A minibinder for a probable phage head completion protein

A phenylalanine sits on one helix of our target, a probable phage head completion protein. Along the same face lie a methionine, two alanines and a pair of leucines, making a largely hydrophobic strip. Against it we have a 90-residue minibinder. Nothing here comes from experiment: both the structures and the effects on binding are computed predictions.

Here is the target: MSFSGKSNAVIEATLANDGFFPDLSLAEFQRVYRIPAEYHGDMVAAHVRQAMLDINFSLAMRKAEWLGGGFKTLDAVGAEQLDGHNVLVLYYLRAVSCRAKASLLNAFATMNRRAQAENLAKESDDTEQSLLSDSVRALRRLLGAATGITAELL

And here is the starting binder: GGLSFLKQGNYEKLLSPDQPLEESKKNVRDFMEELEKEVKKIKNKKFAIILIEVFASALKGLASLFNEKNEKELEKIIDEMEKKYKKELQ

This is the structural model for those sequences.
Amino acid sequence: MSFSGKSNAVIEATLANDGFFPDLSLAEFQRVYRIPAEYHGDMVAAHVRQAMLDINFSLAMRKAEWLGGGFKTLDAVGAEQLDGHNVLVLYYLRAVSCRAKASLLNAFATMNRRAQAENLAKESDDTEQSLLSDSVRALRRLLGAATGITAELL
Amino acid sequence: GGLSFLKQGNYEKLLSPDQPLEESKKNVRDFMEELEKEVKKIKNKKFAIILIEVFASALKGLASLFNEKNEKELEKIIDEMEKKYKKELQ
């Protein structure tokens, strides 16, 4: 059916962050985390933004430590790379994305409960709890990252 | 002490719209006061100021998330206290 359709199921918008933590591609989030194309893009963006704010608060102390060490972005911290990406950036995006998907699953499970009540819950490999656990695990990697400069700030 | 306060993540209760606005205002003031108490212990005043700025910004984000209806009023308190505490440090 329509290819470029107004549906534009994959939103190509970038959600701006705070200038230190990376912005988030909604298209990449939806593709990588397999967010159904039927979800309204404004709702997806809202859940991701909420996850960003929550994760950013959890990282506030660490952000202050990195800023105090002279780093202006998360990407500037550390040299470890995976597939050409800063590992800390990958952990950050995972922490946000898993929390956002958990929030979306909870919201949509409530909407779909009557339509396919037990079927959706039994067939999902991802659960709200498994995604929240993954988010916390990624967050802990960021909280435990050794930069070598935090001791100089105290 | 203040360390556990800053590390705990049960902020939904602190900023919940289900409680009176005056309670949310009190919780925001209490948070900022604990923040000041902890940053005064820091010898590096430049870092103390960064901490205040970062946590004030993050708290405003949480107010937007959990209490959007009263966001502007809560942000006003955060901004006022941030300005005050930064001035007291330098």

The binder's third helix supplies most of the contacts. Its F47, I50, L51, V54 and F55 cover the target from A60 to L67, and its L65 reaches Q50. That phenylalanine, target F57, is surrounded by binder Y11, F31, A58 and L62. Every mutation is in the binder, and we compare each variant with the parent sequence, meaning the best design so far.

We begin with I42->L/D79->S, in a loop and the fourth helix, where neither original residue keeps contact with the target. Here the pair raises predicted binding, and we carry both forward. L42 now rests against target L154, while S79 makes no lasting contact. The new hydrophobic pairing is a plausible cause, though the mutations are not tested separately.

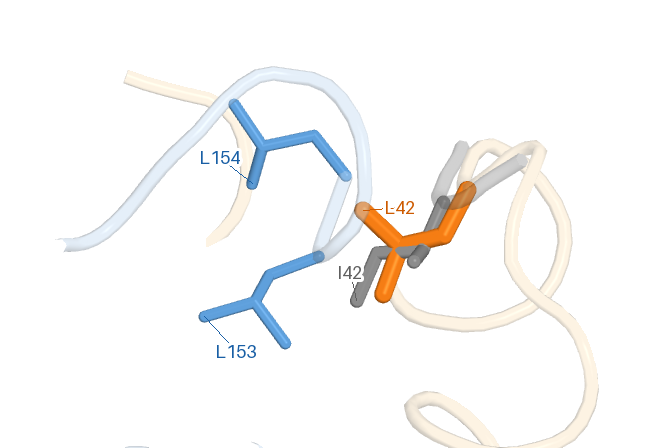
I42->L near target L153 and L154, with the old side chain gray, the new one orange and target residues blue. The close-ups each come from a single predicted structure, whose polar contacts are dashed; the text follows the consensus of the predictions, so the two can differ.

K7->S/E68->K changes the first and fourth helices, again at positions without stable target contacts. After these mutations, the binder is predicted to hold the target more tightly than the parent sequence does, so both stay. Neither new residue settles against the target, and the contacts leave the gain unexplained.

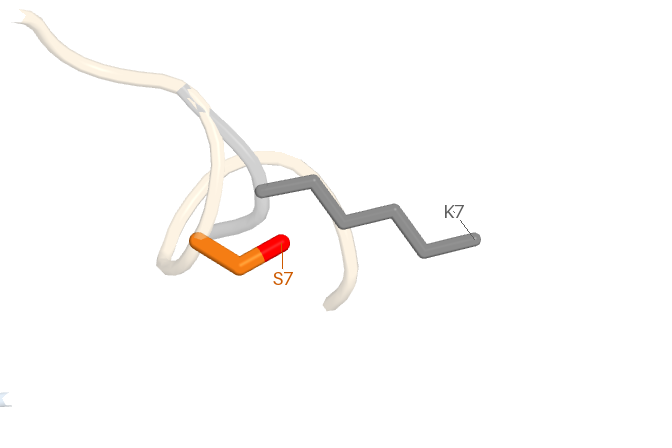
K7->S, with no target residue near enough to show.

A58->P/L62->P replaces two third-helix residues that lie against target F57. This variant is predicted to engage the target far less strongly than the parent sequence, and we drop it. Neither proline holds a contact, the binder shifts, and its L3, F47 and L51 lose target M61, E65 and A64, respectively. Proline lacks the backbone hydrogen that a helix bonds through, so two of them probably distort the main binding helix.

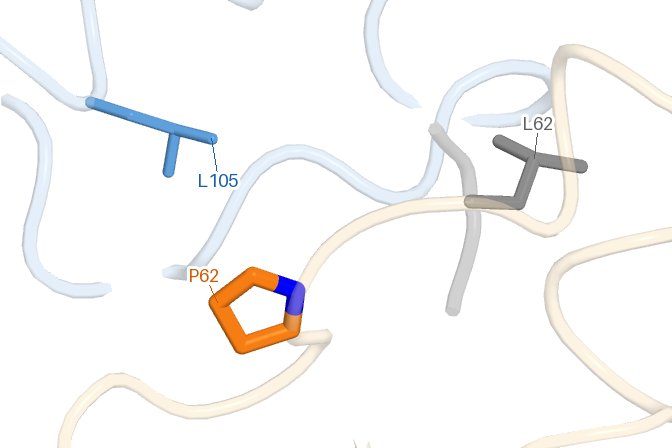
L62->P near target L105, with the old binder superimposed on the new pose.

L51->I alters a third-helix leucine touching target M61 and A64. Here the mutation raises computed binding and joins the parent sequence. I51 keeps only M61, but binder F47 now reaches that methionine too. Moving the side chain's branch point may let its neighbor fit better.

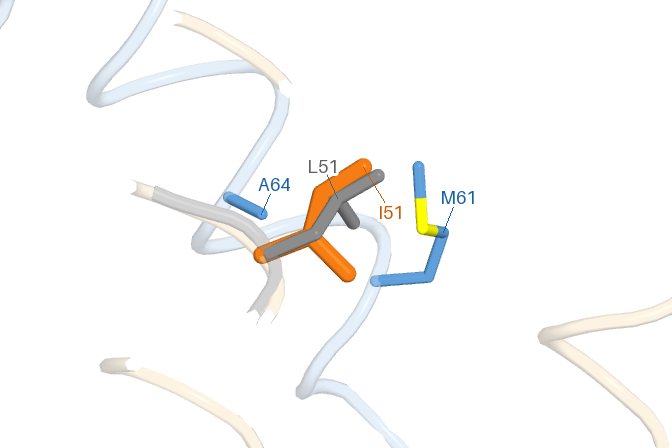
L51->I beside target M61 and A64.

Y11->P replaces a loop tyrosine that leans on target F57. After this mutation, the modelled binder holds on about as tightly as the parent sequence, which we keep. Proline still touches F57, suggesting that this contact does not require an aromatic ring.

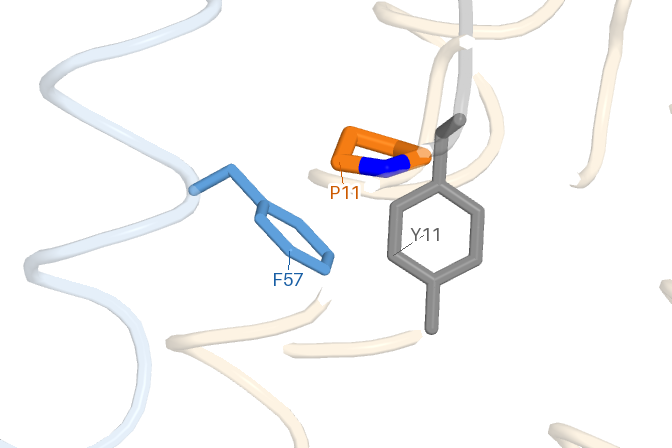
Y11->P beside target F57.

L6->F enlarges a first-helix residue that only grazes target F57. This variant is expected to engage the target about as strongly as the parent sequence, and is not adopted. F6 remains at the margin, and a new contact between binder L59 and F57 brings no evident benefit.

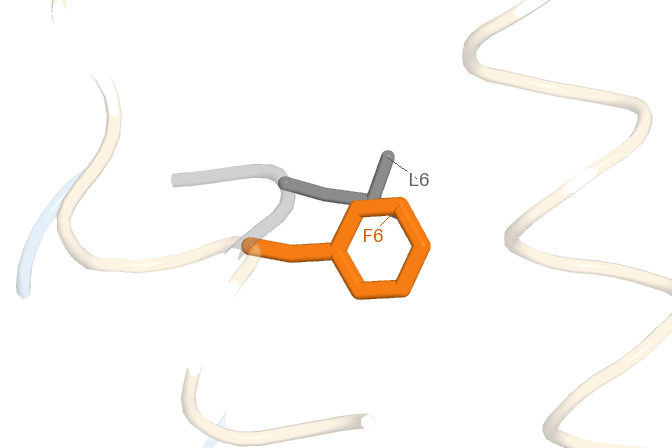
L6->F, with no target residue within drawing distance.

In K43->M/I50->M, the loop lysine brushes target L154, and the third-helix isoleucine sits on A64 and L67. Here the pair sharply lowers predicted binding, and we discard it. The binder cannot be placed reliably, so we have no new contacts to read. A flexible methionine may fit position 50 poorly, but either mutation could be responsible.

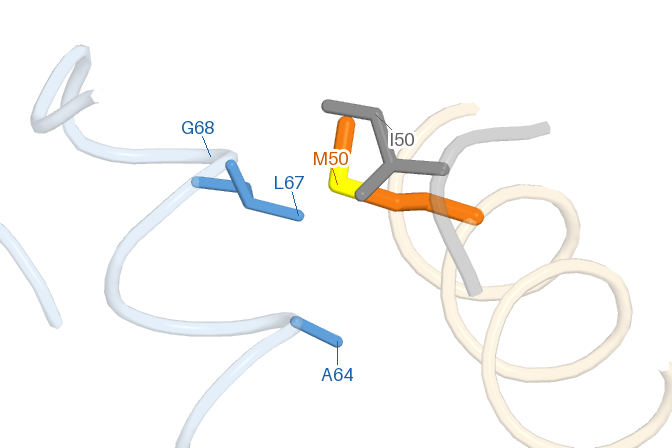
I50->M with target A64, L67 and G68.

L3->R/L62->P replaces a first-helix leucine on target M61 and a third-helix leucine on F57. After these mutations, the binder is predicted to hold on more loosely than the parent sequence, so both leucines stay. R3 has no stable partner, P62 just skims target L53, and binder N44 loses target L153. Binder Y11 gains hydrogen bonds to target D54, apparently too little to offset lost hydrophobic contact and a proline within a helix.

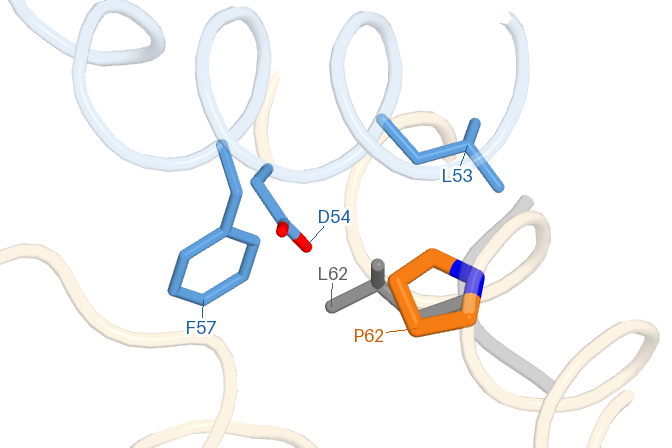
L62->P with target L53, D54 and F57.

F55->V/G61->F removes a third-helix ring from target A60 and M61, and adds one where glycine lightly meets L53. This variant is computed to engage the target much less strongly than the parent sequence, and is set aside. No dependable bound arrangement emerges. Valine might leave a hollow, the new ring might crowd the target, or both.

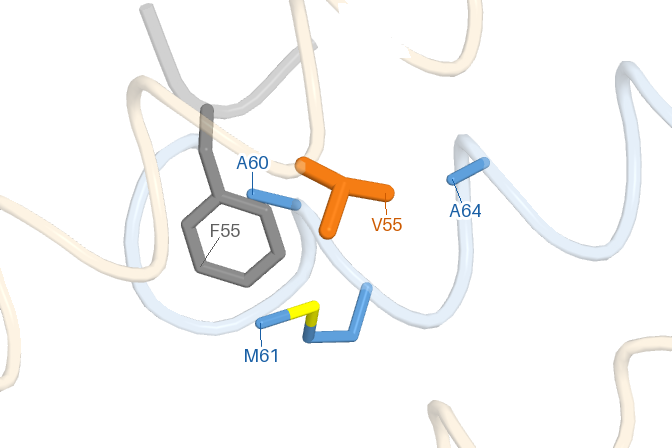
F55->V with target A60, M61 and A64.

F47->H/L62->I changes both ends of the third helix. In the parent sequence, F47 nestles among target M61, A64, E65, G68, L153 and L154, while L62 touches F57. Here the pair greatly lowers predicted binding, and neither is kept. H47 retains only a glancing contact with L153, which binder N44 loses. Meanwhile I62 meets both L53 and F57, and binder F66 reaches Q50. Suspicion therefore falls on the smaller, more polar histidine.

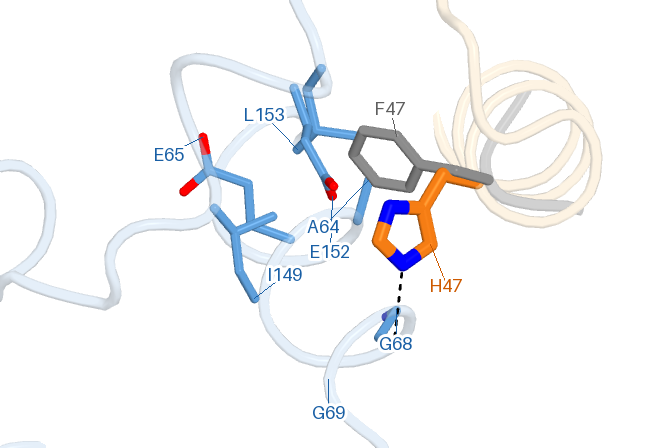
F47->H among target residues including A64, E65, G68, I149 and L153.

With L42->M/V54->A, we change the loop leucine, now only brushing target L154, and a third-helix valine seated on A60, K63 and A64. After these mutations, the modelled binder holds on far more loosely than the parent sequence, which stands. M42 keeps no contact, and A54 reaches only A64. Thinner packing at both places may explain the loss, but we cannot divide the blame.

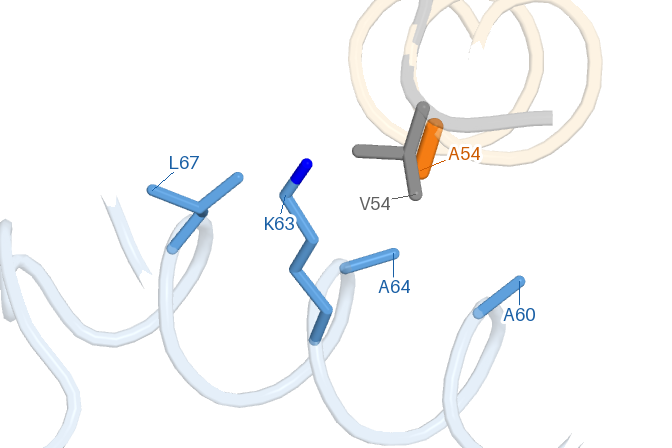
V54->A with target A60, K63, A64 and L67.

F47->Y adds just a hydroxyl to the ring lodged between the target's helix and its terminal leucines. This variant is predicted to engage the target far less strongly than the parent sequence, so phenylalanine stays. Y47 keeps target A64, E65, G68 and L153 but loses M61 and L154. The pocket probably has little room for a polar group, which would fit the histidine result too.

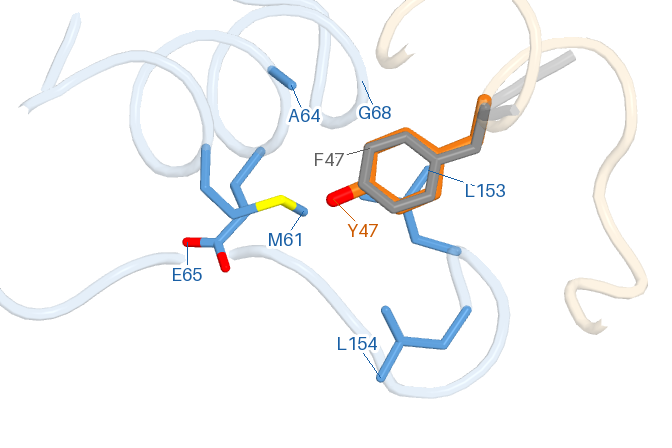
F47->Y among target M61, A64, E65, G68, L153 and L154.

L6->M returns to the first-helix leucine at the edge of target F57. Here the mutation keeps predicted binding about steady, and we leave it behind. Methionine makes the same faint contact, so it presumably has little to add.

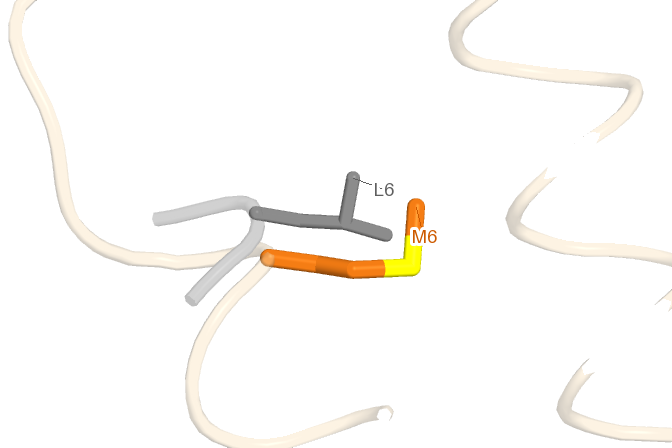
L6->M, with no target residue close enough to appear.

L6->F/Y85->F changes that same marginal leucine along with a fourth-helix tyrosine that has no lasting target contact. After these mutations, the binder is expected to hold on more tightly than the parent sequence, and both go forward. F6 grazes target M61, and F85 stays off the interface. Elsewhere, binder S7 meets M61, and binder L14 and L59 meet F57. Since L6->F alone makes little difference to the same parent, Y85->F seems to matter, by itself or with F6, perhaps by adjusting how the binder's helices pack.

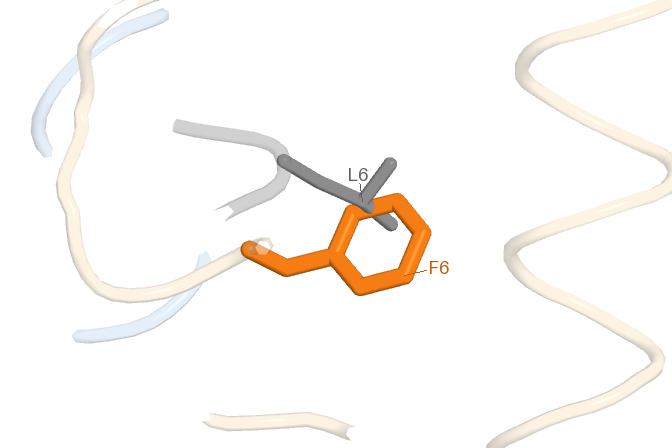
L6->F, with the old binder superimposed on the new pose and no target residue near enough to show.

L42->K/L65->F replaces the loop leucine on target L154 and a third-helix leucine on Q50 and L53. This variant is computed to engage the target about as strongly as the parent sequence, and is not retained. K42 lets go, while F65 adds target R49. Binder Y11 gains a hydrogen bond to D54 and binder F66 touches Q50, but binder S7, L14 and I51 give up contacts. The gains and losses may simply cancel.

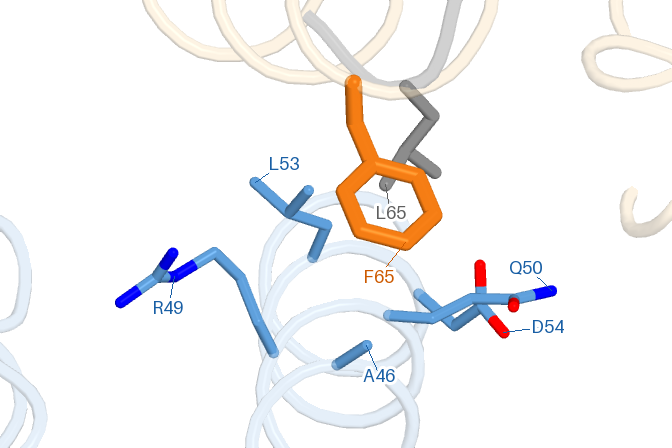
L65->F with target A46, R49, Q50, L53 and D54.

In L3->M/I50->Q, the first-helix leucine scarcely reaches target M61, and the third-helix isoleucine covers A64 and L67. Here the pair steeply lowers predicted binding, and we drop it. M3 settles onto M61, while Q50 of the binder keeps L67, loses A64 and hydrogen bonds to the backbone of target G68. A polar amide on this hydrophobic patch is the likelier cost, although it is not tested alone.

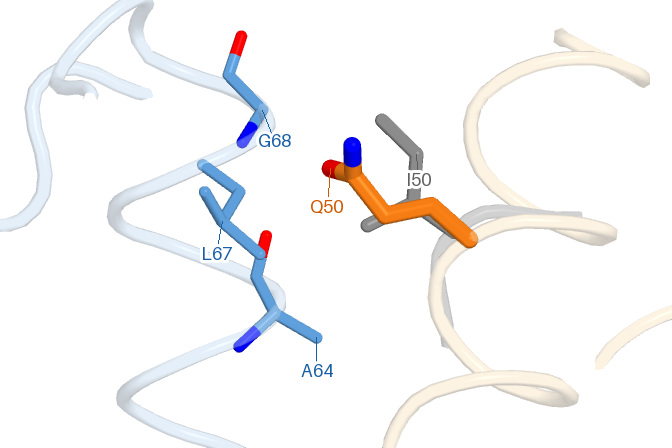
I50->Q with target A64, L67 and G68.

Y11->S/V54->A shrinks the loop tyrosine on target F57 and the valine on A60, K63 and A64. After these mutations, the binder is predicted to hold on about as tightly as the parent sequence, which we keep. S11 touches F57 and hydrogen bonds to target D54, while A54 again reaches only A64. Binder S7 loses M61, and binder E12 approaches the like-charged D54. So alanine at 54 is not always costly. The new hydrogen bond may compensate, or the earlier loss may depend on L42->M or on that earlier parent.

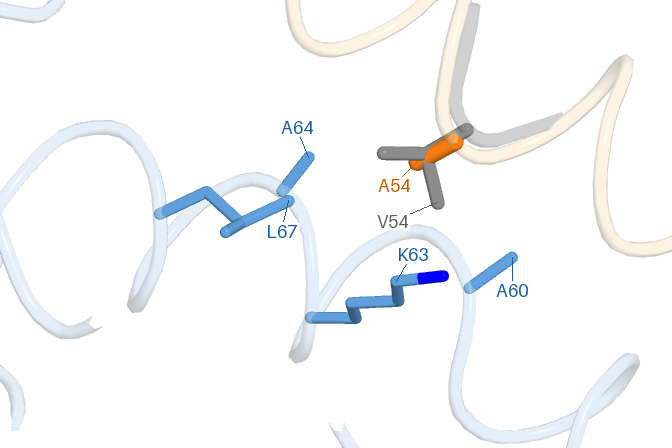
V54->A beside target A60, K63, A64 and L67.

The best design overall carries L6->F/K7->S/I42->L/L51->I/E68->K/D79->S/Y85->F. It is predicted to bind far better than the starting binder, with a confidently modelled interface.

Here is its sequence: GGLSFFSQGNYEKLLSPDQPLEESKKNVRDFMEELEKEVKKLKNKKFAIIIIEVFASALKGLASLFNKKNEKELEKIISEMEKKFKKELQ

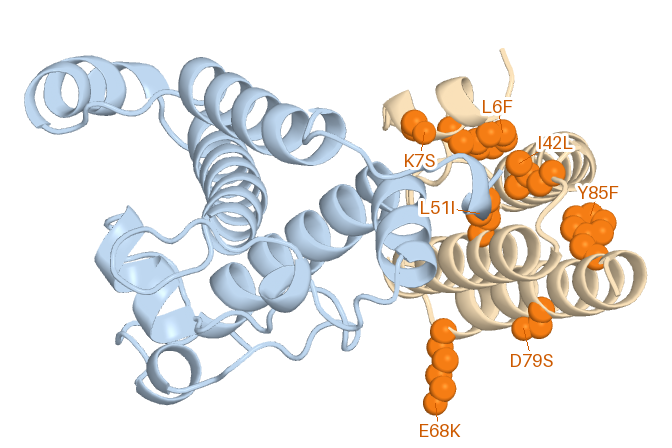
The final complex, with the target pale blue, the binder pale orange and side chains that differ from the start as orange spheres.

So what does this target want? The predictions favor an unbroken third helix with a hydrophobic face. At one end, they favor phenylalanine at binder position 47, against target E65, I149 and L153. Isoleucines at 50 and 51 cover target M61, A64 and L67. Binder V54 and F55 fill in around A60, though the evidence on valine is mixed and F55 is never changed alone. Further along, binder A58, L59 and L62 enclose target F57 with help from Y11, L14 and F31, and L65 covers target Q50 and L53.

Around the rim, binder L42 and N44 meet the target's terminal leucines. Binder G9 and K43 use their backbones to hydrogen bond to target S58 and L154, binder S64 bonds to R49, and binder E12 forms a salt bridge with R99. Positions 6, 11 and 65 appear to accept some variety, and residues off the interface can matter too.

The predictions argue most directly against tyrosine at 47. From paired mutations, they also caution against histidine there, proline in the third helix, methionine or glutamine at 50, and shrinking 55 while enlarging 61. On this surface, they favor preserving a close hydrophobic fit over trading it for an extra hydrogen bond.